Sequence variants of a nanobody designed against a bacterial PBP domain-containing protein

The target was a PBP domain-containing protein from Bacteria, modelled with this sequence: MKRITWLILLFFTSISPVSQAVEVITHPDLKIESLSAIKARNIFSMRSHNWPDGSPVRVYVLSDDNDLHKQFSKQKLGIFPYKLRRVWDRYVFSGTGQAPITVENEDEMIEVISTTKGAIGYANKGSVNVHIIEIR

The starting binder was a nanobody (VHH), numbered sequentially along the chain like the target: QLQLVESGGGLVQAGGSLRLSCTASGSFTLMGWFRQGPGKEREFVAVIRLSSEATYYVDSVKGRFTISRDNAKNTLYLQMNSLKSEDTAVYYCAAIYISPFGQYKYWGKGTRVTVSS

The predicted pose of the binder on its target:
């Protein structure tokens, strides 16, 4: 009776959940690497309309009740979705601005961002056809 | 024909109150109020999103004016408290219907509010 003591290296791979954090995405030709939280808030609230080079910002969002939109609004902008909608409604009703363009789902978001110059939006999914912006 | 009909305007002393009403036929996304004072351009006053009842006001009326909707009566209200002479204007009800094909804005004929000092 021979006991072979194999040291079972219990490699607890801490499986870090792959954080599917919401990422801010832009058209691949945008040369900006990061935005401040304040600047991102101004862009998505439709207060700011131009990139630093003067080209127009084109903002895309998911619906107000979409889980990804709620996550984006709270985590990246620090604003509840209903407060964003309230600001947009004032712009639309008063005629002093516009609401963002609403897309139906994340796949449509990635498609429209990848094909529209000046476009900005958000997604969980990675794609080689979009540029990811860091929010500082 | 789609109609927005305002009522409730009149003469009131400064510090007083009025409630404007707007009856509407049809479904809308946003409803609200504009006003036009003597010699001035028409200006935004307040808006409500009918689905959520979320509201927004111009700064000069915050805390004094309240916009609300009675869904059963299809009636929009503007409660105006602590009225000032600068609130003197013709008040217009307006509505926006938003569809995939565009935005459609509708106006009432207005109701006059005069605030005397």
């Amino acid at each position: 009776m021979k006991r072979i003591t194999w040291l079972i290296l219990l490699f607890f791979t801490s499986i870090s959940p792959v954080s599917q954090a919401v990422e801010v995405i832009t058209h691949p030709d945008l040369k900006i690497e990061s935005l401040s939280a304040i600047k991102a808030r101004n862009i998505f609230s439709m207060r700011s309309h131009n990139w630093p080079d003067g080209s127009p910002v084109r903002v895309y969002v998911l619906s107000d009740d979409n889980d990804l939109h709620k996550q984006f609004s709270k985590q990246k902008l620090g604003i509840f979705p209903y407060k964003l909608r309230r600001v947009w409604d004032r712009y639309v009703f008063s005629g002093t601005g516009q609401a963002p363009i609403t897309v139906e789902n994340e796949d449509e978001m990635i498609e429209v961002i990848s094909t529209t110059k000046g476009a900005i939006g958000y997604a969980n999914k990675g794609s080689v056809n979009v540029h990811i912006i860091e929010i500082r | 024909q789609l109609q927005l009909v305002e009522s409730g305007g009149g003469l009131v002393q400064a510090g007083g109150s009025l409630r404007l009403s707007c009856t509407a036929s049809g479904s809308f996304t946003l409803m609200g109020w504009f006003r036009q004072g003597p010699g001035k351009e028409r200006e935004f006053v307040a808006v409500i999103r009918l689905s959520s009842e979320a509201t927004y006001y111009v700064d000069s009326v915050k805390g004094r004016f309240t916009i609300s909707r009675d869904n059963a009566k299809n009636t929009l209200y503007l409660q105006m408290n602590s009225l000032k002479s600068e609130d003197t204007a013709v008040y217009y009800c307006a509505a926006i219907y938003i569809s995939p094909f565009g935005q459609y804005k509708y106006w009432g004929k207005g109701t006059r509010v005069t605030v005397s000092s």

All structures and the effect of every edit were inferred from computational predictions rather than measured.

The first round made the edit G32I in the starting design, which served as the initial baseline. The variant was predicted to bind far more weakly. The binder's Gly32 had only grazed the target's Phe93, and with isoleucine in its place the nanobody could no longer be positioned reliably on the target. Glycine has no side chain, so its value may have lain in the room it left beside the aromatic ring, which a branched hydrocarbon would have filled. The edit was discarded.

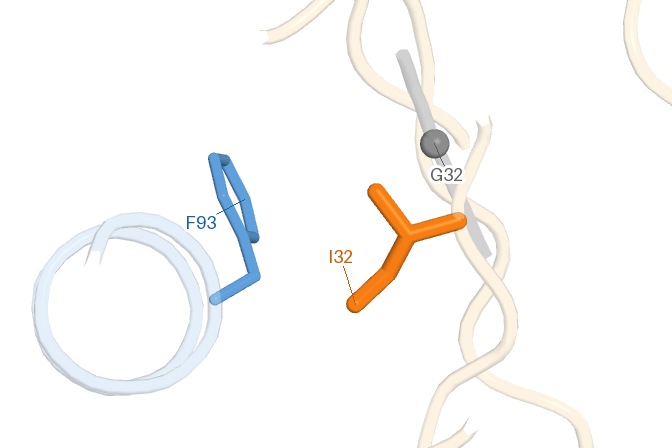
The G32I edit is shown with the target's Phe93, with the old side chain in gray, the new one in orange and target residues in blue. Here and below, any dashes link polar atoms that lie close in one sampled model; the text follows the consensus of the predictions, so the two can differ.

Round 2 introduced L30G, and predicted binding stayed about the same. The binder's Leu30 had rested against Asp89, Val92 and Phe93 in a helical stretch of the target, whereas glycine kept only a marginal contact with Phe93. The nanobody also shifted. Its Tyr56 gained a hydrogen bond to the target's Asp89 and settled against that residue and Phe93, while its Phe34 and Ala94 lost their packing against the target's Phe93, as did its Ile96 against the target's Val92. The gains of the new arrangement may have offset the losses, which would explain how a well-packed leucine could be removed at no evident cost. The baseline kept Leu30.

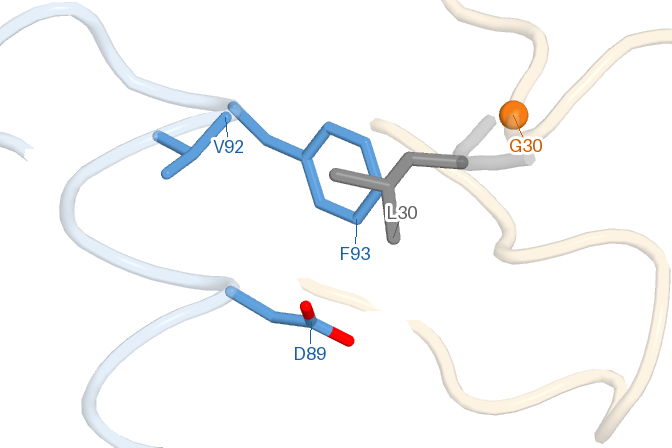
The L30G edit is shown with Asp89, Val92 and Phe93 of the target.

In round 3, K105R gave a design that was predicted to bind more tightly. The binder's Lys105 had donated a hydrogen bond to the backbone of the target's Phe93, and arginine reached the backbone of both Val92 and Phe93. These residues lay near the end of the target's helical stretch, where carbonyl oxygens often lack hydrogen-bonding partners within the helix. The broad guanidinium group of arginine can span neighbouring carbonyls more readily than the amino group of lysine, which probably accounted for the gain. K105R became part of the baseline.

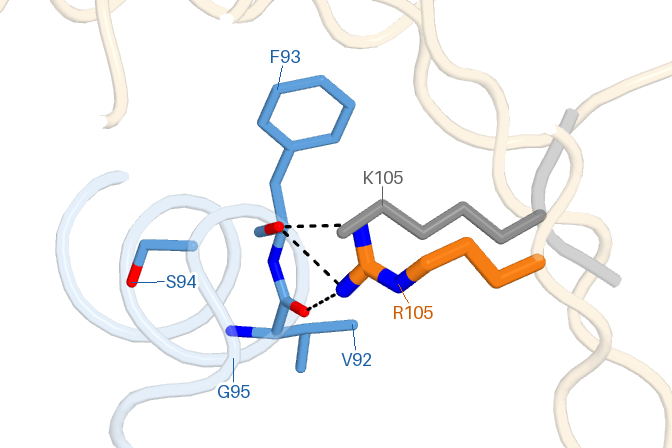
The K105R edit is shown with Val92, Phe93, Ser94 and Gly95 of the target.

Round 4 tested G32T, which was predicted to bind far more weakly than the new baseline. The light contact between the binder's Gly32 and the target's Phe93 again gave way to a complex with no dependable arrangement. Threonine is smaller and more polar than isoleucine, so the shared outcome suggested a shortage of space more than a problem with hydrophobicity. Gly32 was retained.

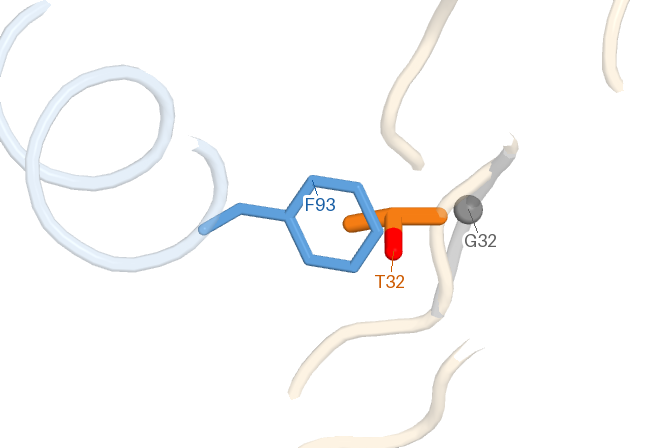
The G32T variant is laid onto the earlier design's pose, with the target's Phe93 drawn.

The edit in round 5 was A54S, and the prediction was for tighter binding. The binder's Ala54 had made no consistent contact with the target, while serine came just within reach of the target's Tyr82 and Arg86. Serine adds a hydroxyl group with little extra bulk, and it may have offered a suitable polar partner at this edge of the interface. The contacts seen in this round were too faint to establish that explanation. A54S was carried forward alongside K105R.

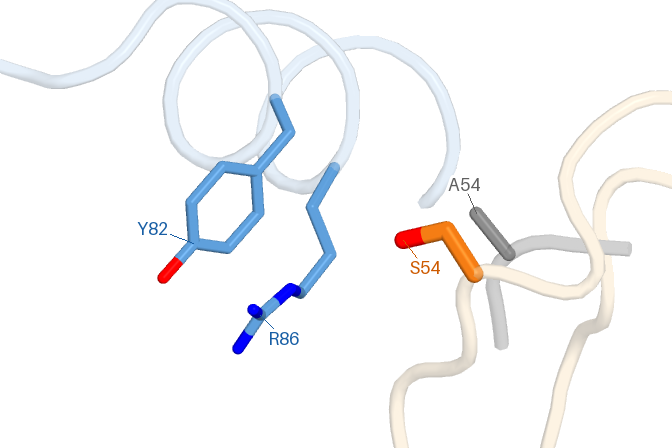
The A54S edit is shown with Tyr82 and Arg86 of the target.

Round 6 made the edit Y56D, and the resulting nanobody was predicted to bind more tightly than the baseline. Its Tyr56 had lain against the target's Arg86 and Arg90. Aspartate preserved that packing and added a salt bridge to Arg90, so a negative charge appeared to suit this basic patch better than an aromatic ring. The backbone of the binder's Tyr57 also gained a hydrogen bond to the target's Arg90. The binder's Lys62 now sat near the same arginine, a potentially repulsive pairing that the new attractions seemingly outweighed. The baseline now carried A54S/Y56D/K105R.

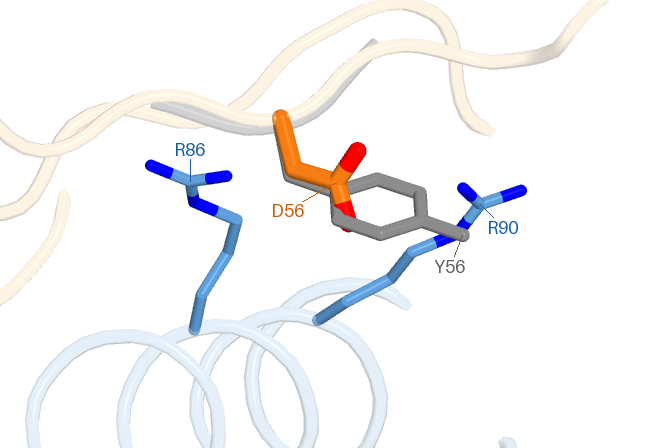
The Y56D edit is shown with Arg86 and Arg90 of the target.

With R49N, in round 7, binding was predicted to be weaker. The binder's Arg49 had occupied a mixed environment, packing against the target's Arg85 and Asp89 and forming a salt bridge with the aspartate despite the positive charge nearby. Asparagine removed the like-charge pairing and made a hydrogen bond to Asp89, but it gave up both the salt bridge and the packing. The reach and charge of arginine were apparently worth more than relief from the repulsion, and Arg49 stayed.

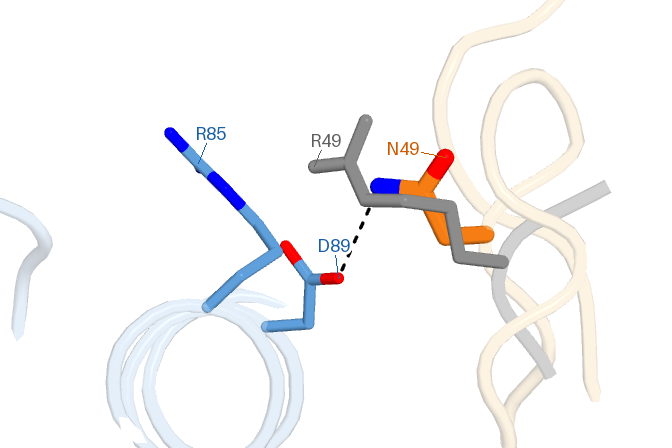
The R49N edit is shown with Arg85 and Asp89 of the target.

Round 8 introduced A95W, a variant predicted to bind more weakly. The binder's Ala95 had merely brushed the target's Phe93, and tryptophan made no persistent contact with the target. So small a change in contacts did not explain the outcome. The large indole ring may have disturbed the nanobody's own packing, and with it the adjacent Ala94 and Ile96, both of which had lain against the target's Phe93. The edit was not kept.

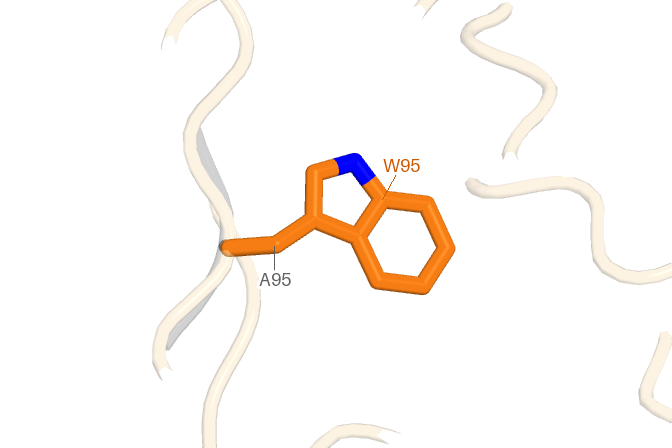
The A95W edit is shown in close-up, with no target residue near enough to be drawn.

In round 9 the edit was D56Q, and weaker binding was predicted. Like the binder's Asp56, glutamine lay against the target's Arg86 and Arg90, and it added a hydrogen bond to the backbone of Arg86. Being neutral, however, it could not maintain the salt bridge to Arg90. The comparison suggested that the advantage of aspartate came from its charge, for which general polarity was an insufficient substitute. Asp56 remained in the baseline.

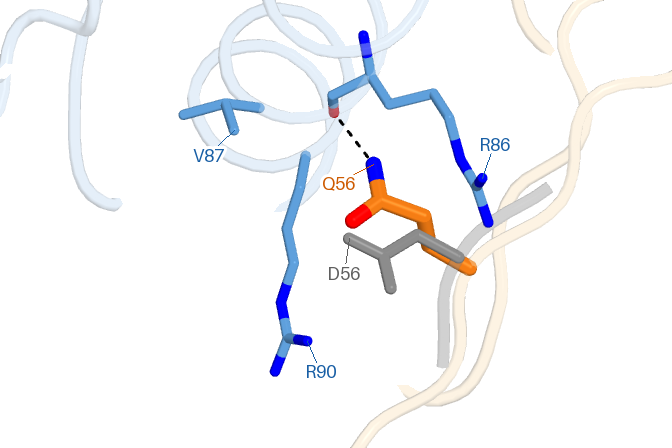
The D56Q edit is shown with Arg86, Val87 and Arg90 of the target.

Round 10 tried D56W at the same position, and this design too was predicted to bind more weakly. Tryptophan still packed against the target's Arg86 and Arg90, but the salt bridge disappeared, as did the hydrogen bond between the backbone of the binder's Tyr57 and the target's Arg90. The binder's Lys62 was no longer close to that arginine, though this evidently did not compensate. Aromatic rings can stack favorably on arginine, yet here both tyrosine and tryptophan fared worse than a small acidic residue. The baseline was unchanged.

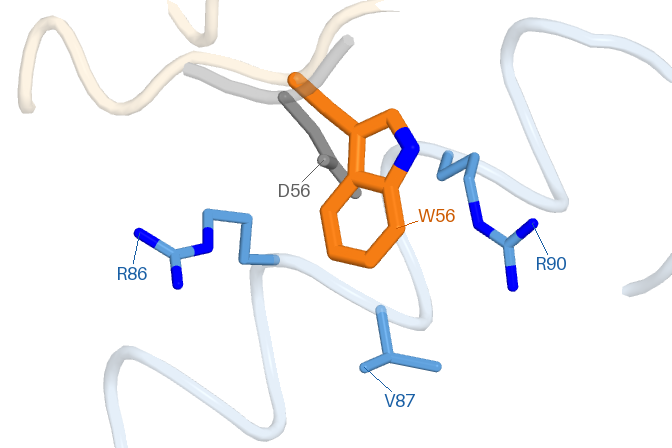
The D56W edit is shown with Arg86, Val87 and Arg90 of the target.

The G32Y variant of round 11 was predicted to bind far more weakly. Where the binder's Gly32 had sat at the fringe of the target's Phe93, tyrosine left no trustworthy bound arrangement to inspect. Aliphatic, small polar and aromatic replacements had now all incurred a large penalty. The simplest inference was that the target's ring needed the space left by glycine, although a role for glycine in the nanobody's own conformation could not be excluded. The edit was dropped.

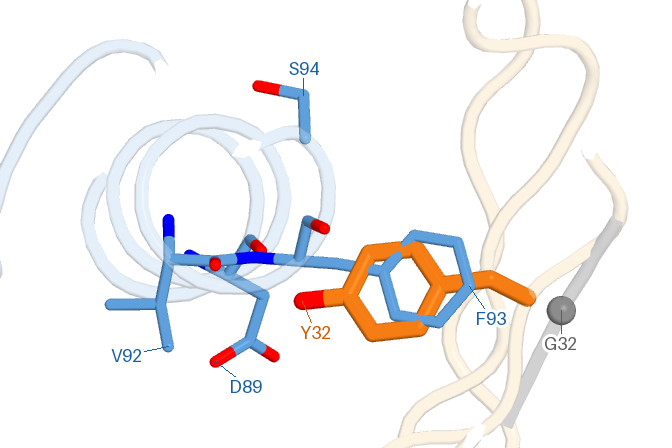
The G32Y variant is laid onto the earlier design's pose, with the target's Asp89, Val92, Phe93 and Ser94 drawn.

Round 12 made the edit M31I, which left predicted binding essentially unchanged. Methionine and isoleucine at this binder position each made only glancing contact with the target's Phe93. The exchange preserved hydrophobic character and approximate size at a site that appeared to contribute little directly, which may explain why it was tolerated immediately beside the binder's sensitive Gly32. The baseline kept Met31.

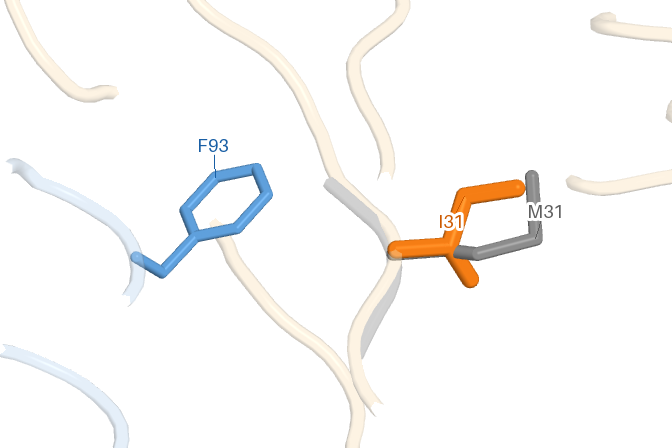
The M31I edit is shown with Phe93 of the target.

In round 13, T55S produced a nanobody predicted to bind about as tightly as the baseline. The binder's Thr55 had made a backbone hydrogen bond to the target's Arg86 in the starting design, but by this stage it only skimmed that residue, and serine did the same. Elsewhere, the binder's Arg49 lost its packing against the target's Asp89 without an evident penalty. The methyl group of threonine thus seemed dispensable, but its removal brought no gain and was not adopted.

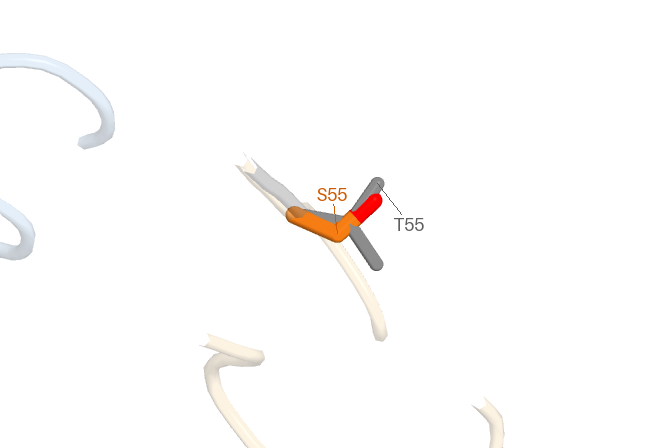
The T55S edit is shown in close-up, with no target residue near enough to be drawn.

Round 14 tested V47Y, and the variant was predicted to bind more weakly. The binder's Val47 had packed against the target's Phe93. Tyrosine kept that contact, extended to the target's Asp89 and Arg90, and formed hydrogen bonds to the backbone of Arg86 and Arg90. The binder's Arg49 lost its packing against the target's Asp89, but the same loss had been harmless with T55S, so the contacts alone did not account for the result. A bulky ring may have crowded a site that valine already fitted, at a cost greater than its added interactions could repay. Val47 was retained.

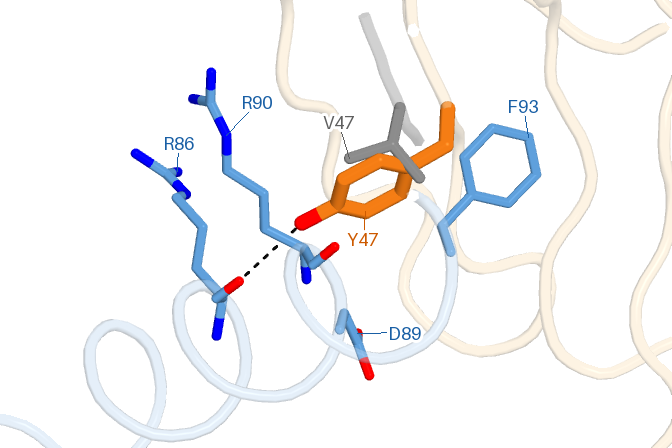
The V47Y edit is shown with Arg86, Asp89, Arg90 and Phe93 of the target.

The edit in round 15 was T55M, with no appreciable change in predicted binding. Methionine, like the binder's Thr55 before it, made only a faint contact with the target's Arg86. Since both a smaller polar residue and a longer hydrophobic one were tolerated, the side chain at this position probably played little part in recognition. The baseline kept threonine.

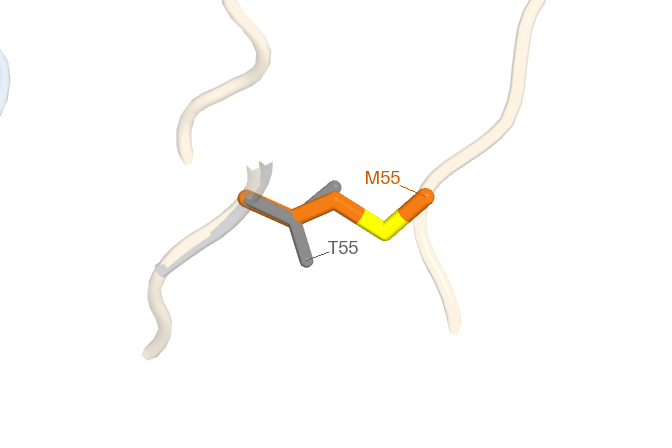
The T55M edit is shown in close-up, with no target residue near enough to be drawn.

The best design overall was the A54S/Y56D/K105R variant established in round 6. It was predicted to bind far more tightly than the starting nanobody, and its interface was modelled with confidence. Its sequence was: QLQLVESGGGLVQAGGSLRLSCTASGSFTLMGWFRQGPGKEREFVAVIRLSSESTDYVDSVKGRFTISRDNAKNTLYLQMNSLKSEDTAVYYCAAIYISPFGQYRYWGKGTRVTVSS

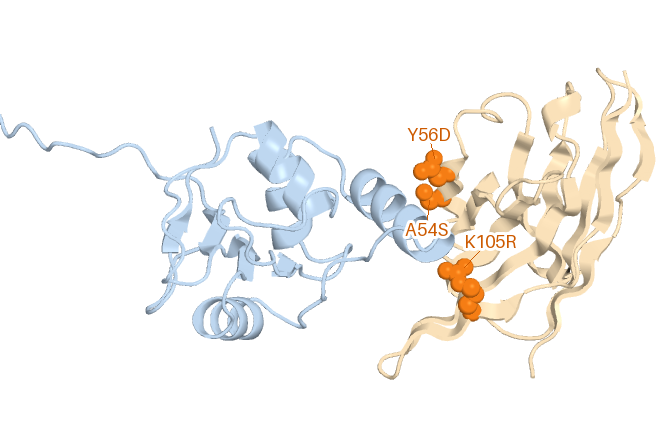
The whole final complex is shown with the target in pale blue, the binder in pale orange and the side chains changed by A54S/Y56D/K105R as orange spheres.

Taken together, the predictions favored a binder that surrounded the target's Phe93 with hydrophobic side chains. The nanobody's Leu30, Phe34, Phe44, Val47, Ala94 and Ile96 provided this surface, with some also covering the target's Val92 or Ser94. Of these binder positions only 30 and 47 were varied, so the importance of the others rested on their modelled contacts. The strongest preference was for glycine at binder position 32, apparently to leave room for the target's ring.

Around this centre, the predictions favored polar groups matched to the target's helical surface. The preferred binder residues were arginine at 105 for the backbone of the target's Val92 and Phe93, arginine at 49 for its Asp89, and aspartate at 56 for its Arg90. Serine was favored at binder position 54 and, in the final model, formed a hydrogen bond to the target's Arg86. Binder positions 31 and 55 tolerated the replacements tried, and position 30 accepted glycine with a shift in pose. The predictions argued against adding a side chain at binder position 32, placing bulky aromatic residues at 47 or 95, and exchanging the salt bridges at 49 and 56 for neutral contacts.